Client: An aspartate on a helix near the target's N-terminus sits among my nanobody's aromatic side chains. The target is a PPOX class F420-dependent enzyme from Actinomycetes.

Target: MPTPPLPPDAVELLRRPNPAVMATLRADGAPASAATWYLWQDDGRVLLNLDATRVRLGHLRRDPRVSLTVLDAESWYTHLTLVGRVVELREDHGLADIDRLSRHYGGQPYADRTSPRWSAVVEVERWHGWGEQRA

Starting nanobody: DVQLVESGGGLVQAGGSLRLSCAASGFTFSSNHMYWGRQAPGKGREWVSFIKADGSRTAYASSVKGRFTISRDNAKNTLYLQMNNLKPEDTALYYCAKRKGNSWEIENFSWGQGTQVTVSS

The predicted pose of the binder on its target:
């Protein structure tokens, strides 16, 4: 798997509000995965945001390794996997981060104003992309 | 054999414009996404721009967005890069590229020989 930087079409895919799956490690080393919103940032890091009650938050507190698979919403035959680690884990005071994600995916601030949330900032170490081109 | 031949580079003062061309042969041009990359002296190769095979989608590195425009003419098998408001940091050898297959790794790209762009202050 190559290292950053990513080619411009991969970055363009990441900048769109595509469906994504994050993977984390359980205490016993088993994989866990879940669908998630993500935000590709201009510095090449990825912003994730989790409800404070999510088991995945506990996984990341113990082991910062994470992967994110992003599927092109127009064709899942185009997809990109980012492999990295959480380099910052912070409480999302004021819900500013989840609002950025919510506006990106749905055009509105996040509806739940009371549940505590945490942001995870992922530094990408490796990536792999796949996408058909017509012959 | 895949051939990608860049032209249109040169010496230009800051604020100026250049248009690069890439003549493509040896593959079905209209079925391939196309890319521009560049390499400044003493630096690694970096991506500049992308255009989808049918021209319907483009992408740019943040450092050139708003100043550079990628385009293609599938009837002429030619890729273009219009570069406006050039800056000294745009000085580099510019390459066009295509993917060899479905994988996006840099080793899976075919590259041209490049055309030099030098921007004086």
């Amino acid at each position: 798997m190559p290292t950053p930087p990513l080619p411009p079409d991969a970055v363009e895919l990441l900048r769109r509000p595509n469906p994504a799956v994050m993977a984390t490690l359980r205490a016993d080393g088993a994989p866990a995965s879940a669908a998630t919103w993500y935000l590709w940032q201009d510095d090449g890091r990825v912003l994730l945001n989790l409800d404070a009650t999510r088991v995945r938050l506990g996984h990341l507190r113990r082991d910062p390794r994470v992967s994110l698979t992003v599927l092109d919403a127009e064709s899942w035959y185009t997809h990109l996997t980012l492999v990295g680690r959480v380099v910052e884990l912070r409480e999302d005071h004021g819900l500013a981060d989840i609002d950025r994600l919510s506006r990106h995916y749905g055009g509105q601030p996040y509806a739940d104003r009371t549940s505590p949330r945490w942001s995870a900032v992922v530094e990408v170490e490796r990536w792999h992309g796949w996408g058909e081109q017509r012959a | 054999d895949v051939q990608l031949v860049e032209s249109g580079g040169g010496l230009v003062q800051a604020g100026g414009s250049l248009r690069l061309s890439c003549a493509a042969s040896g593959f079905t041009f209209s079925s391939n996404h196309m890319y521009w990359g560049r390499q400044a002296p003493g630096k690694g190769r970096e991506w500049v721009s992308f255009i989808k095979a049918d021209g319907s989608r483009t992408a740019y590195a943040s450092s050139v967005k708003g100043r550079f425009t990628i385009s293609r003419d599938n009837a002429k098998n030619t890729l273009y890069l219009q570069m406006n408001n050039l800056k000294p940091e745009d000085t580099a050898l510019y390459y066009c590229a295509k993917r060899k297959g479905n994988s996006w790794e840099i080793e899976n790209f075919s590259w041209g020989q490049g055309t030099q762009v030098t921007v004086s202050s």

Consultant: That is target D9, numbering each chain sequentially. The binder's Y35 and F50 rest against it, while W104 in CDR3 reaches between its helix and the target's strands. Every structure and binding effect here is computed rather than measured.

Client: Good or bad for binding: Y35R/R99H/S103T?

Consultant: Bad, by prediction. Binder Y35 hydrogen-bonds to target D9, and R99 to the target's G131 backbone, while S103 contributes little contact. Disturbing those bonds may be the cost, but the mutant cannot be placed reliably.

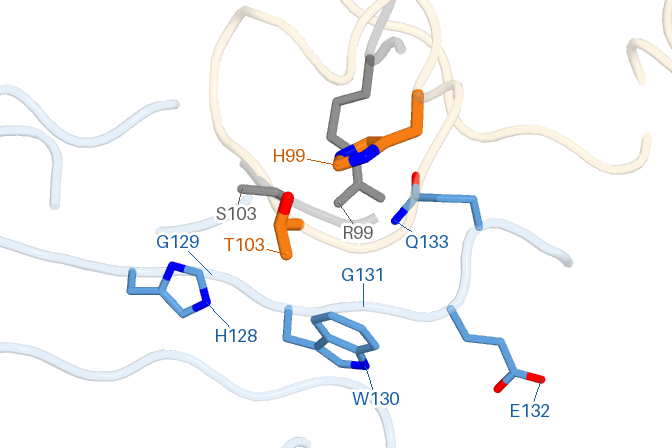
R99H/S103T beside target H128 through Q133, with old side chains gray, new ones orange and target residues blue. These views use one predicted model apiece and draw its polar contacts as dashes; the text goes by what most predictions agree on, which may be fewer bonds.

Client: Is S31E/H33N better, worse, or the same?

Consultant: About the same in the model, so the start remains the incumbent. Binder S31 and H33 lean on target R134 and Q133 respectively. Their replacements only graze that tail, suggesting this packing is dispensable here.

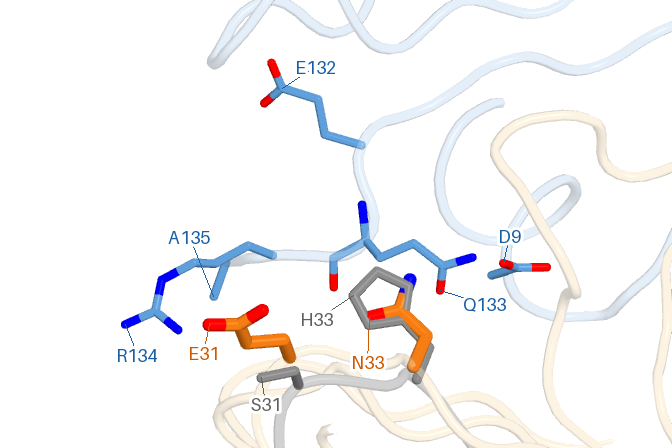
S31E/H33N with target D9, Q133 and R134.

Client: Does G101K/F109Y hold on as well as before?

Consultant: Yes, and it is predicted to hold better, so both mutations carry forward. Their own contacts don't explain why: position 101 still just brushes target Q133, and 109 has no consistent partner. Elsewhere, binder T28 and N32 gain hydrogen bonds to the target's A135 backbone and Q133.

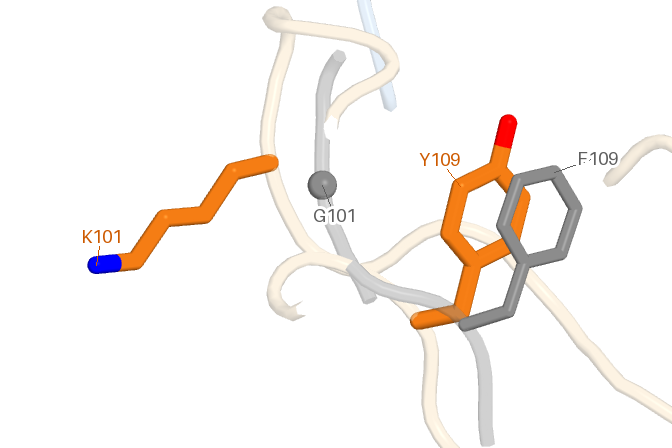
G101K/F109Y, with no target residue near enough to draw.

Client: Quick check on N32D/T58I/A59V: gain, loss, or wash?

Consultant: A predicted gain, and the new incumbent. Binder V59 keeps alanine's contacts with target P8 and E12 and adds V11, while D32 gives up hydrogen bonds to the tail and I58 has no lasting contact. Binder R99 also gains a salt bridge to target D9. Valine's larger nonpolar surface plausibly suits the helix, though its effect isn't isolated.

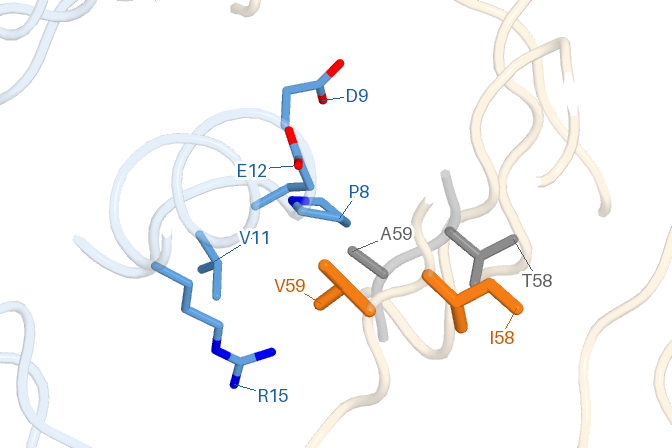
A59V/T58I with target P8, V11 and E12.

Client: Would R57Y/N102G be a step backward?

Consultant: Yes, predicted binding worsens greatly, and no dependable pose emerges. Binder R57 forms salt bridges with target E12 and E74, and N102 lies along target W130 to E132. Tyrosine lacks the charge and glycine the side chain, so either could contribute.

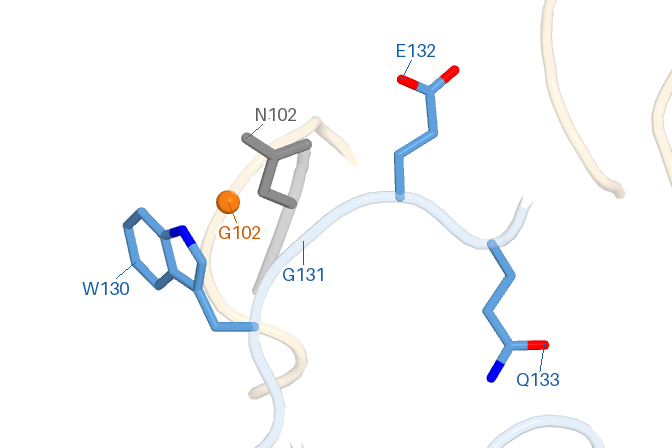
N102G beside target W130 through Q133.

Client: Should I expect I58T/V59A/N102Q to boost binding?

Consultant: No, expect a steep decline. Binder A59 no longer reaches target V11, T58 only skims target E12, and the binder's F50 and R57 stop packing against that glutamate. Q102 adds hydrogen bonds to target W130 and E132, apparently without making up for the looser helix contact.

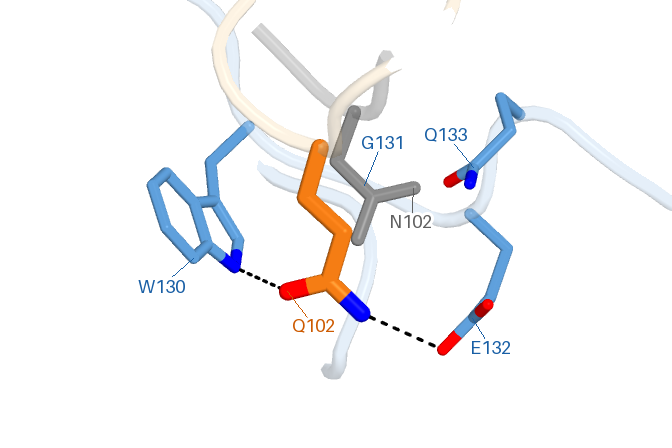
N102Q beside target W130 through Q133.

Client: Is D32N/H33N good or bad for binding?

Consultant: Good, the predictions say, and it becomes the incumbent. The restored binder N32 hydrogen-bonds to the target's R134 backbone, and T28 regains target A135. Position 33 hardly meets target D9 either way. Reattaching the tail is the likely benefit, since asparagine's side chain can donate a hydrogen bond and aspartate's cannot.

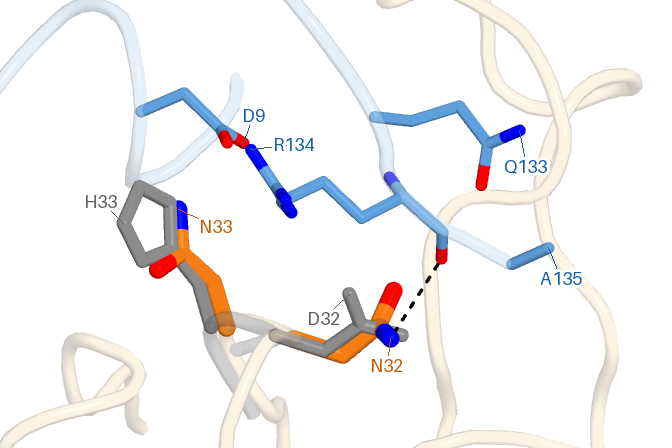
D32N/H33N with target D9, R134 and A135.

Client: Is F50Y/W104R better than the incumbent, worse, or the same?

Consultant: Far worse as modelled, with no trustworthy placement. Binder F50 covers target P8, D9 and E12, while W104 fills a pocket involving target A10, L80, W127 and W130. Charged arginine probably suits that largely nonpolar lining poorly, though F50Y may share the blame.

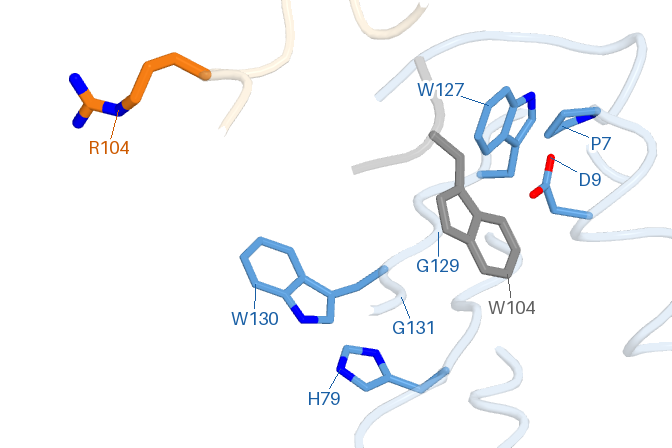
W104R laid onto the earlier pose, with target D9, W127 and W130.

Client: Does V59A/N102S still hold on as well?

Consultant: No, its predicted hold is much weaker. Alanine again loses target V11, and binder F50 loses target P8 and E12. Serine keeps the backbone bond to target G131 but drops asparagine's contacts with target E132 and Q133. Both smaller side chains seem to underfill their sites.

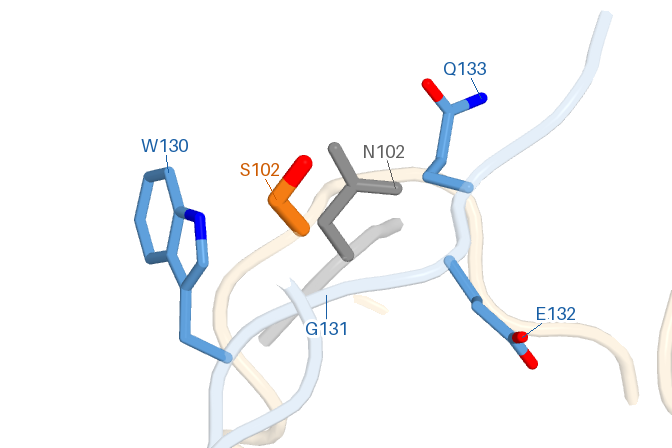
N102S beside target W130 through Q133.

Client: Gain, loss, or wash for S31V/K101F/Y109R?

Consultant: A computed loss. Positions 31 and 101 keep similar contacts. In the incumbent, Y109 hydrogen-bonds to target D9; arginine makes that a salt bridge, while binder W47 loses target P7. Binder R99 already pairs with that aspartate, so another positive charge may add little.

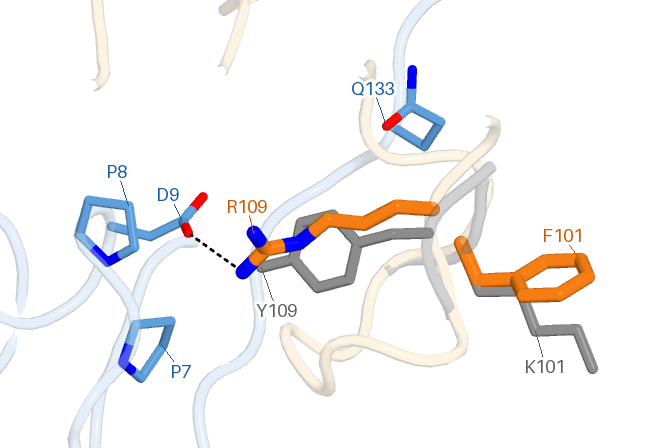
Y109R/K101F with target P7, P8, D9 and Q133.

Client: Would W104Y/Y109G set the binder back?

Consultant: Yes, a long way in the model. Tyrosine at 104 keeps most pocket contacts but loses target P7 and the backbone bond to target G129. Glycine removes the bond from 109 to target D9, and CDR1's hydrogen bonds to the tail go too. The damage may be shared among these sites.

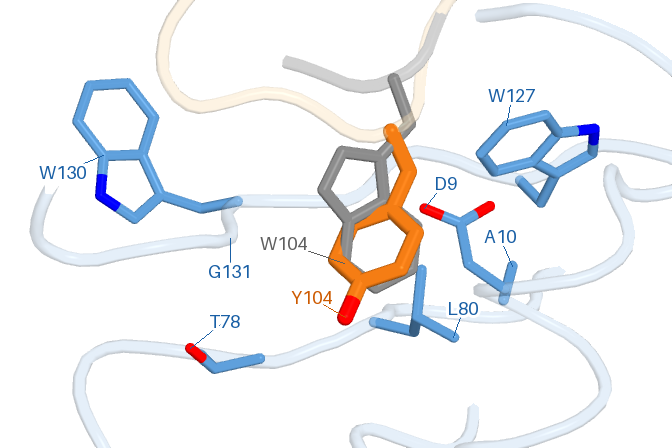
W104Y among target A10, T78, L80, W127 and W130.

Client: Is Y35T/R57Y/Y109K likely to boost binding?

Consultant: No, expect a large drop. Binder positions 35 and 109 both let go of target D9, and the pose shifts, putting Y57 against target Q133 to A135 instead of the glutamates. The original side chains probably help position the binder on the helix.

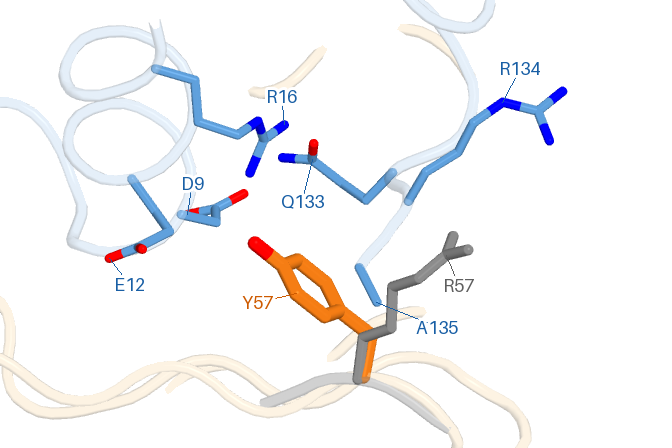
R57Y with the old binder laid onto the new pose, showing target E12, R16 and Q133 through A135.

Client: Good or bad: S31E/N108F?

Consultant: Very bad for predicted binding. Binder position 31 loses target R134, and 108 has no regular contact before or after. S31E is tolerated alongside H33N in the starting design, so these contacts leave the size of the drop unexplained.

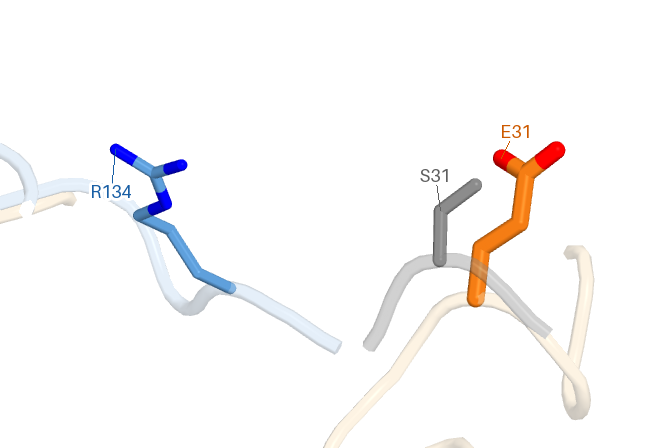
S31E beside target R134.

Client: Does Y35W/E105D come out better, worse, or the same?

Consultant: Much worse, by prediction. Binder W35 retains tyrosine's contacts with target P8 and D9, but the shorter D105 scarcely reaches target P2, and CDR1's hydrogen bonds to the tail disappear. Extra bulk at 35 or lost reach at 105 could be responsible.

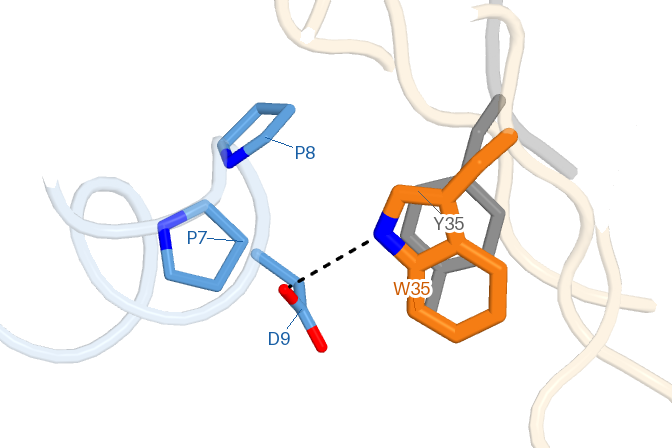
Y35W beside target P7, P8 and D9.

Client: Does R57Q/Y109A keep the same hold?

Consultant: No, it is expected to hold far less well, and its placement is uncertain. Neutral glutamine cannot reproduce the salt bridges to target E12 and E74, and alanine has no hydroxyl for target D9. The acidic patch presumably needs those partners.

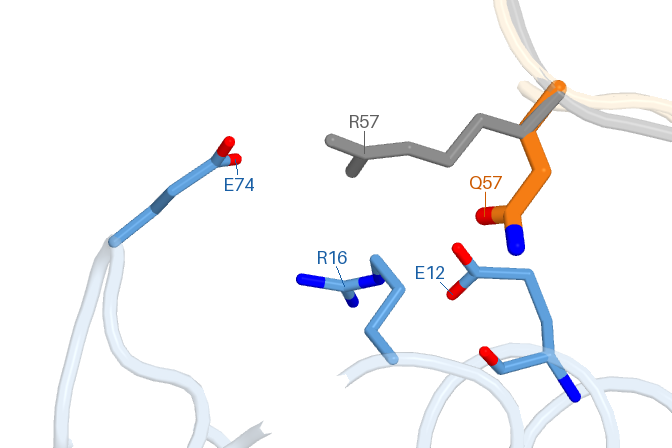
R57Q laid onto the earlier pose, with target E12, R16 and E74.

Client: Quick check on S31N/N102I/E105G: gain, loss, or wash?

Consultant: A heavy predicted loss, without a reliable pose to inspect. The original residues touch the target at R134, W130 to Q133, and P2 respectively. Branched, nonpolar isoleucine may fit poorly along the target's backbone, while glycine removes packing and may loosen CDR3.

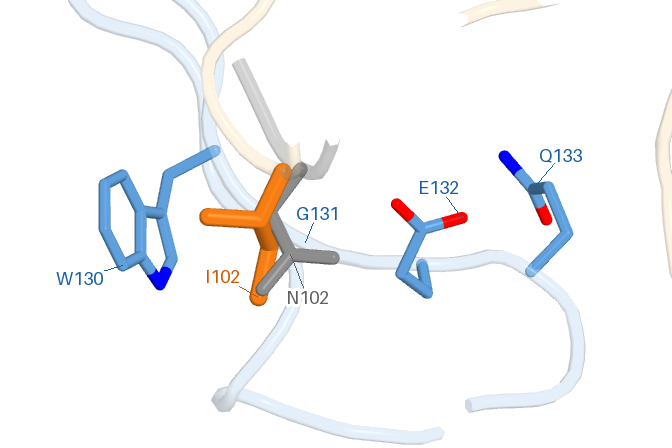
N102I beside target W130 through Q133.

Client: Would S31Q/V59R/R99T be a step backward?

Consultant: Yes, a big one in the predictions, which settle on no clear arrangement. Threonine cannot replace binder R99's salt bridge to target D9 and is probably too short for its bonds to the target's G131 and E132 backbone. Arginine may also crowd valine's site on the helix; Q31's part is unclear.

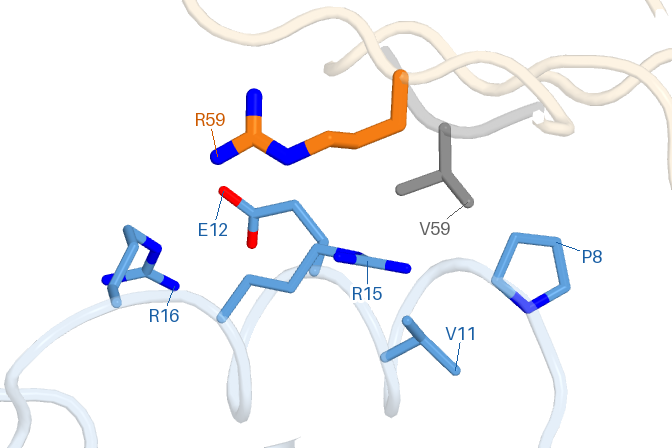
V59R with target P8, V11, E12 and R15.

Client: Should I expect a boost from R57Y/N102G/W104F?

Consultant: No, expect a decline. Binder Y57 rests on target E12 and R15 without salt bridges, G102 keeps only the backbone bond to target G131, and F104 stays in the pocket but misses target L80. The replacements appear to preserve the arrangement with a less complete fit.

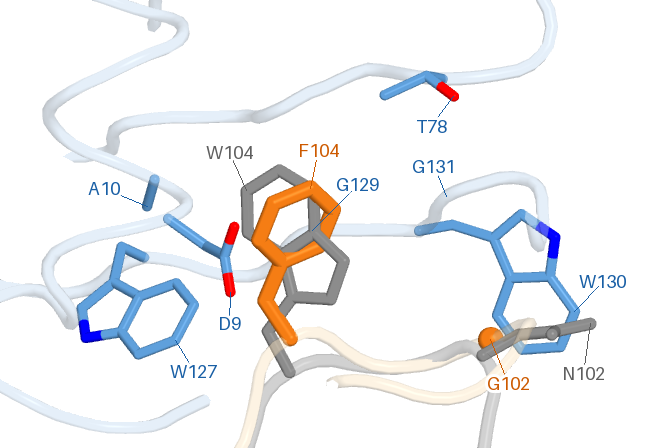
W104F/N102G with target T78, W127, W130 and G131.

Client: Which design is best overall?

Consultant: The one carrying H33N/T58I/A59V/G101K/F109Y. It is predicted to bind far better than the start, with a confidently modelled interface.

Its sequence: DVQLVESGGGLVQAGGSLRLSCAASGFTFSSNNMYWGRQAPGKGREWVSFIKADGSRIVYASSVKGRFTISRDNAKNTLYLQMNNLKPEDTALYYCAKRKKNSWEIENYSWGQGTQVTVSS

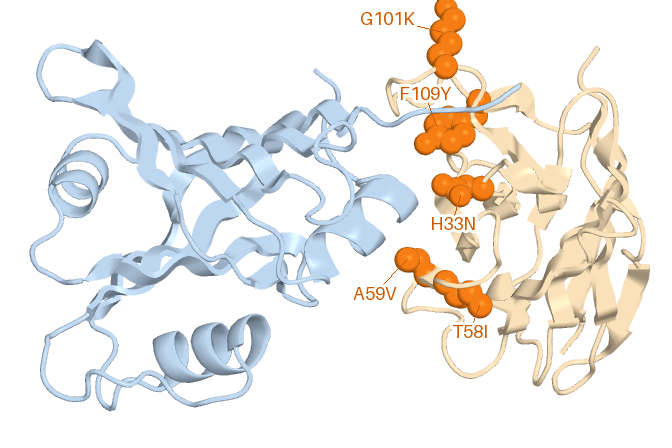
The whole final complex, target pale blue and binder pale orange, with side chains that differ from the start as orange spheres.

Client: What does this target want from a binder?

Consultant: The mutations come in groups, so individual preferences are inferred. On the target's helix, the predictions favor aromatic packing from binder Y35, W47 and F50, with a compact nonpolar valine at 59. They favor Y35, Y109 and R99 as partners for target D9, and a positive R57 for target E12 and E74.

In CDR3, they favor a large aromatic W104 in the pocket, asparagine at 102 along target W130 to Q133, and E105 reaching target P2. In CDR1, polar T28 and N32 hydrogen-bond to the tail's backbone.

They disfavor combinations that remove the charge at 57 or 99, shrink or charge 59 or 104, or replace Y35, N102 or Y109. An added hydrogen bond or salt bridge does not ensure better predicted binding when packing is lost elsewhere.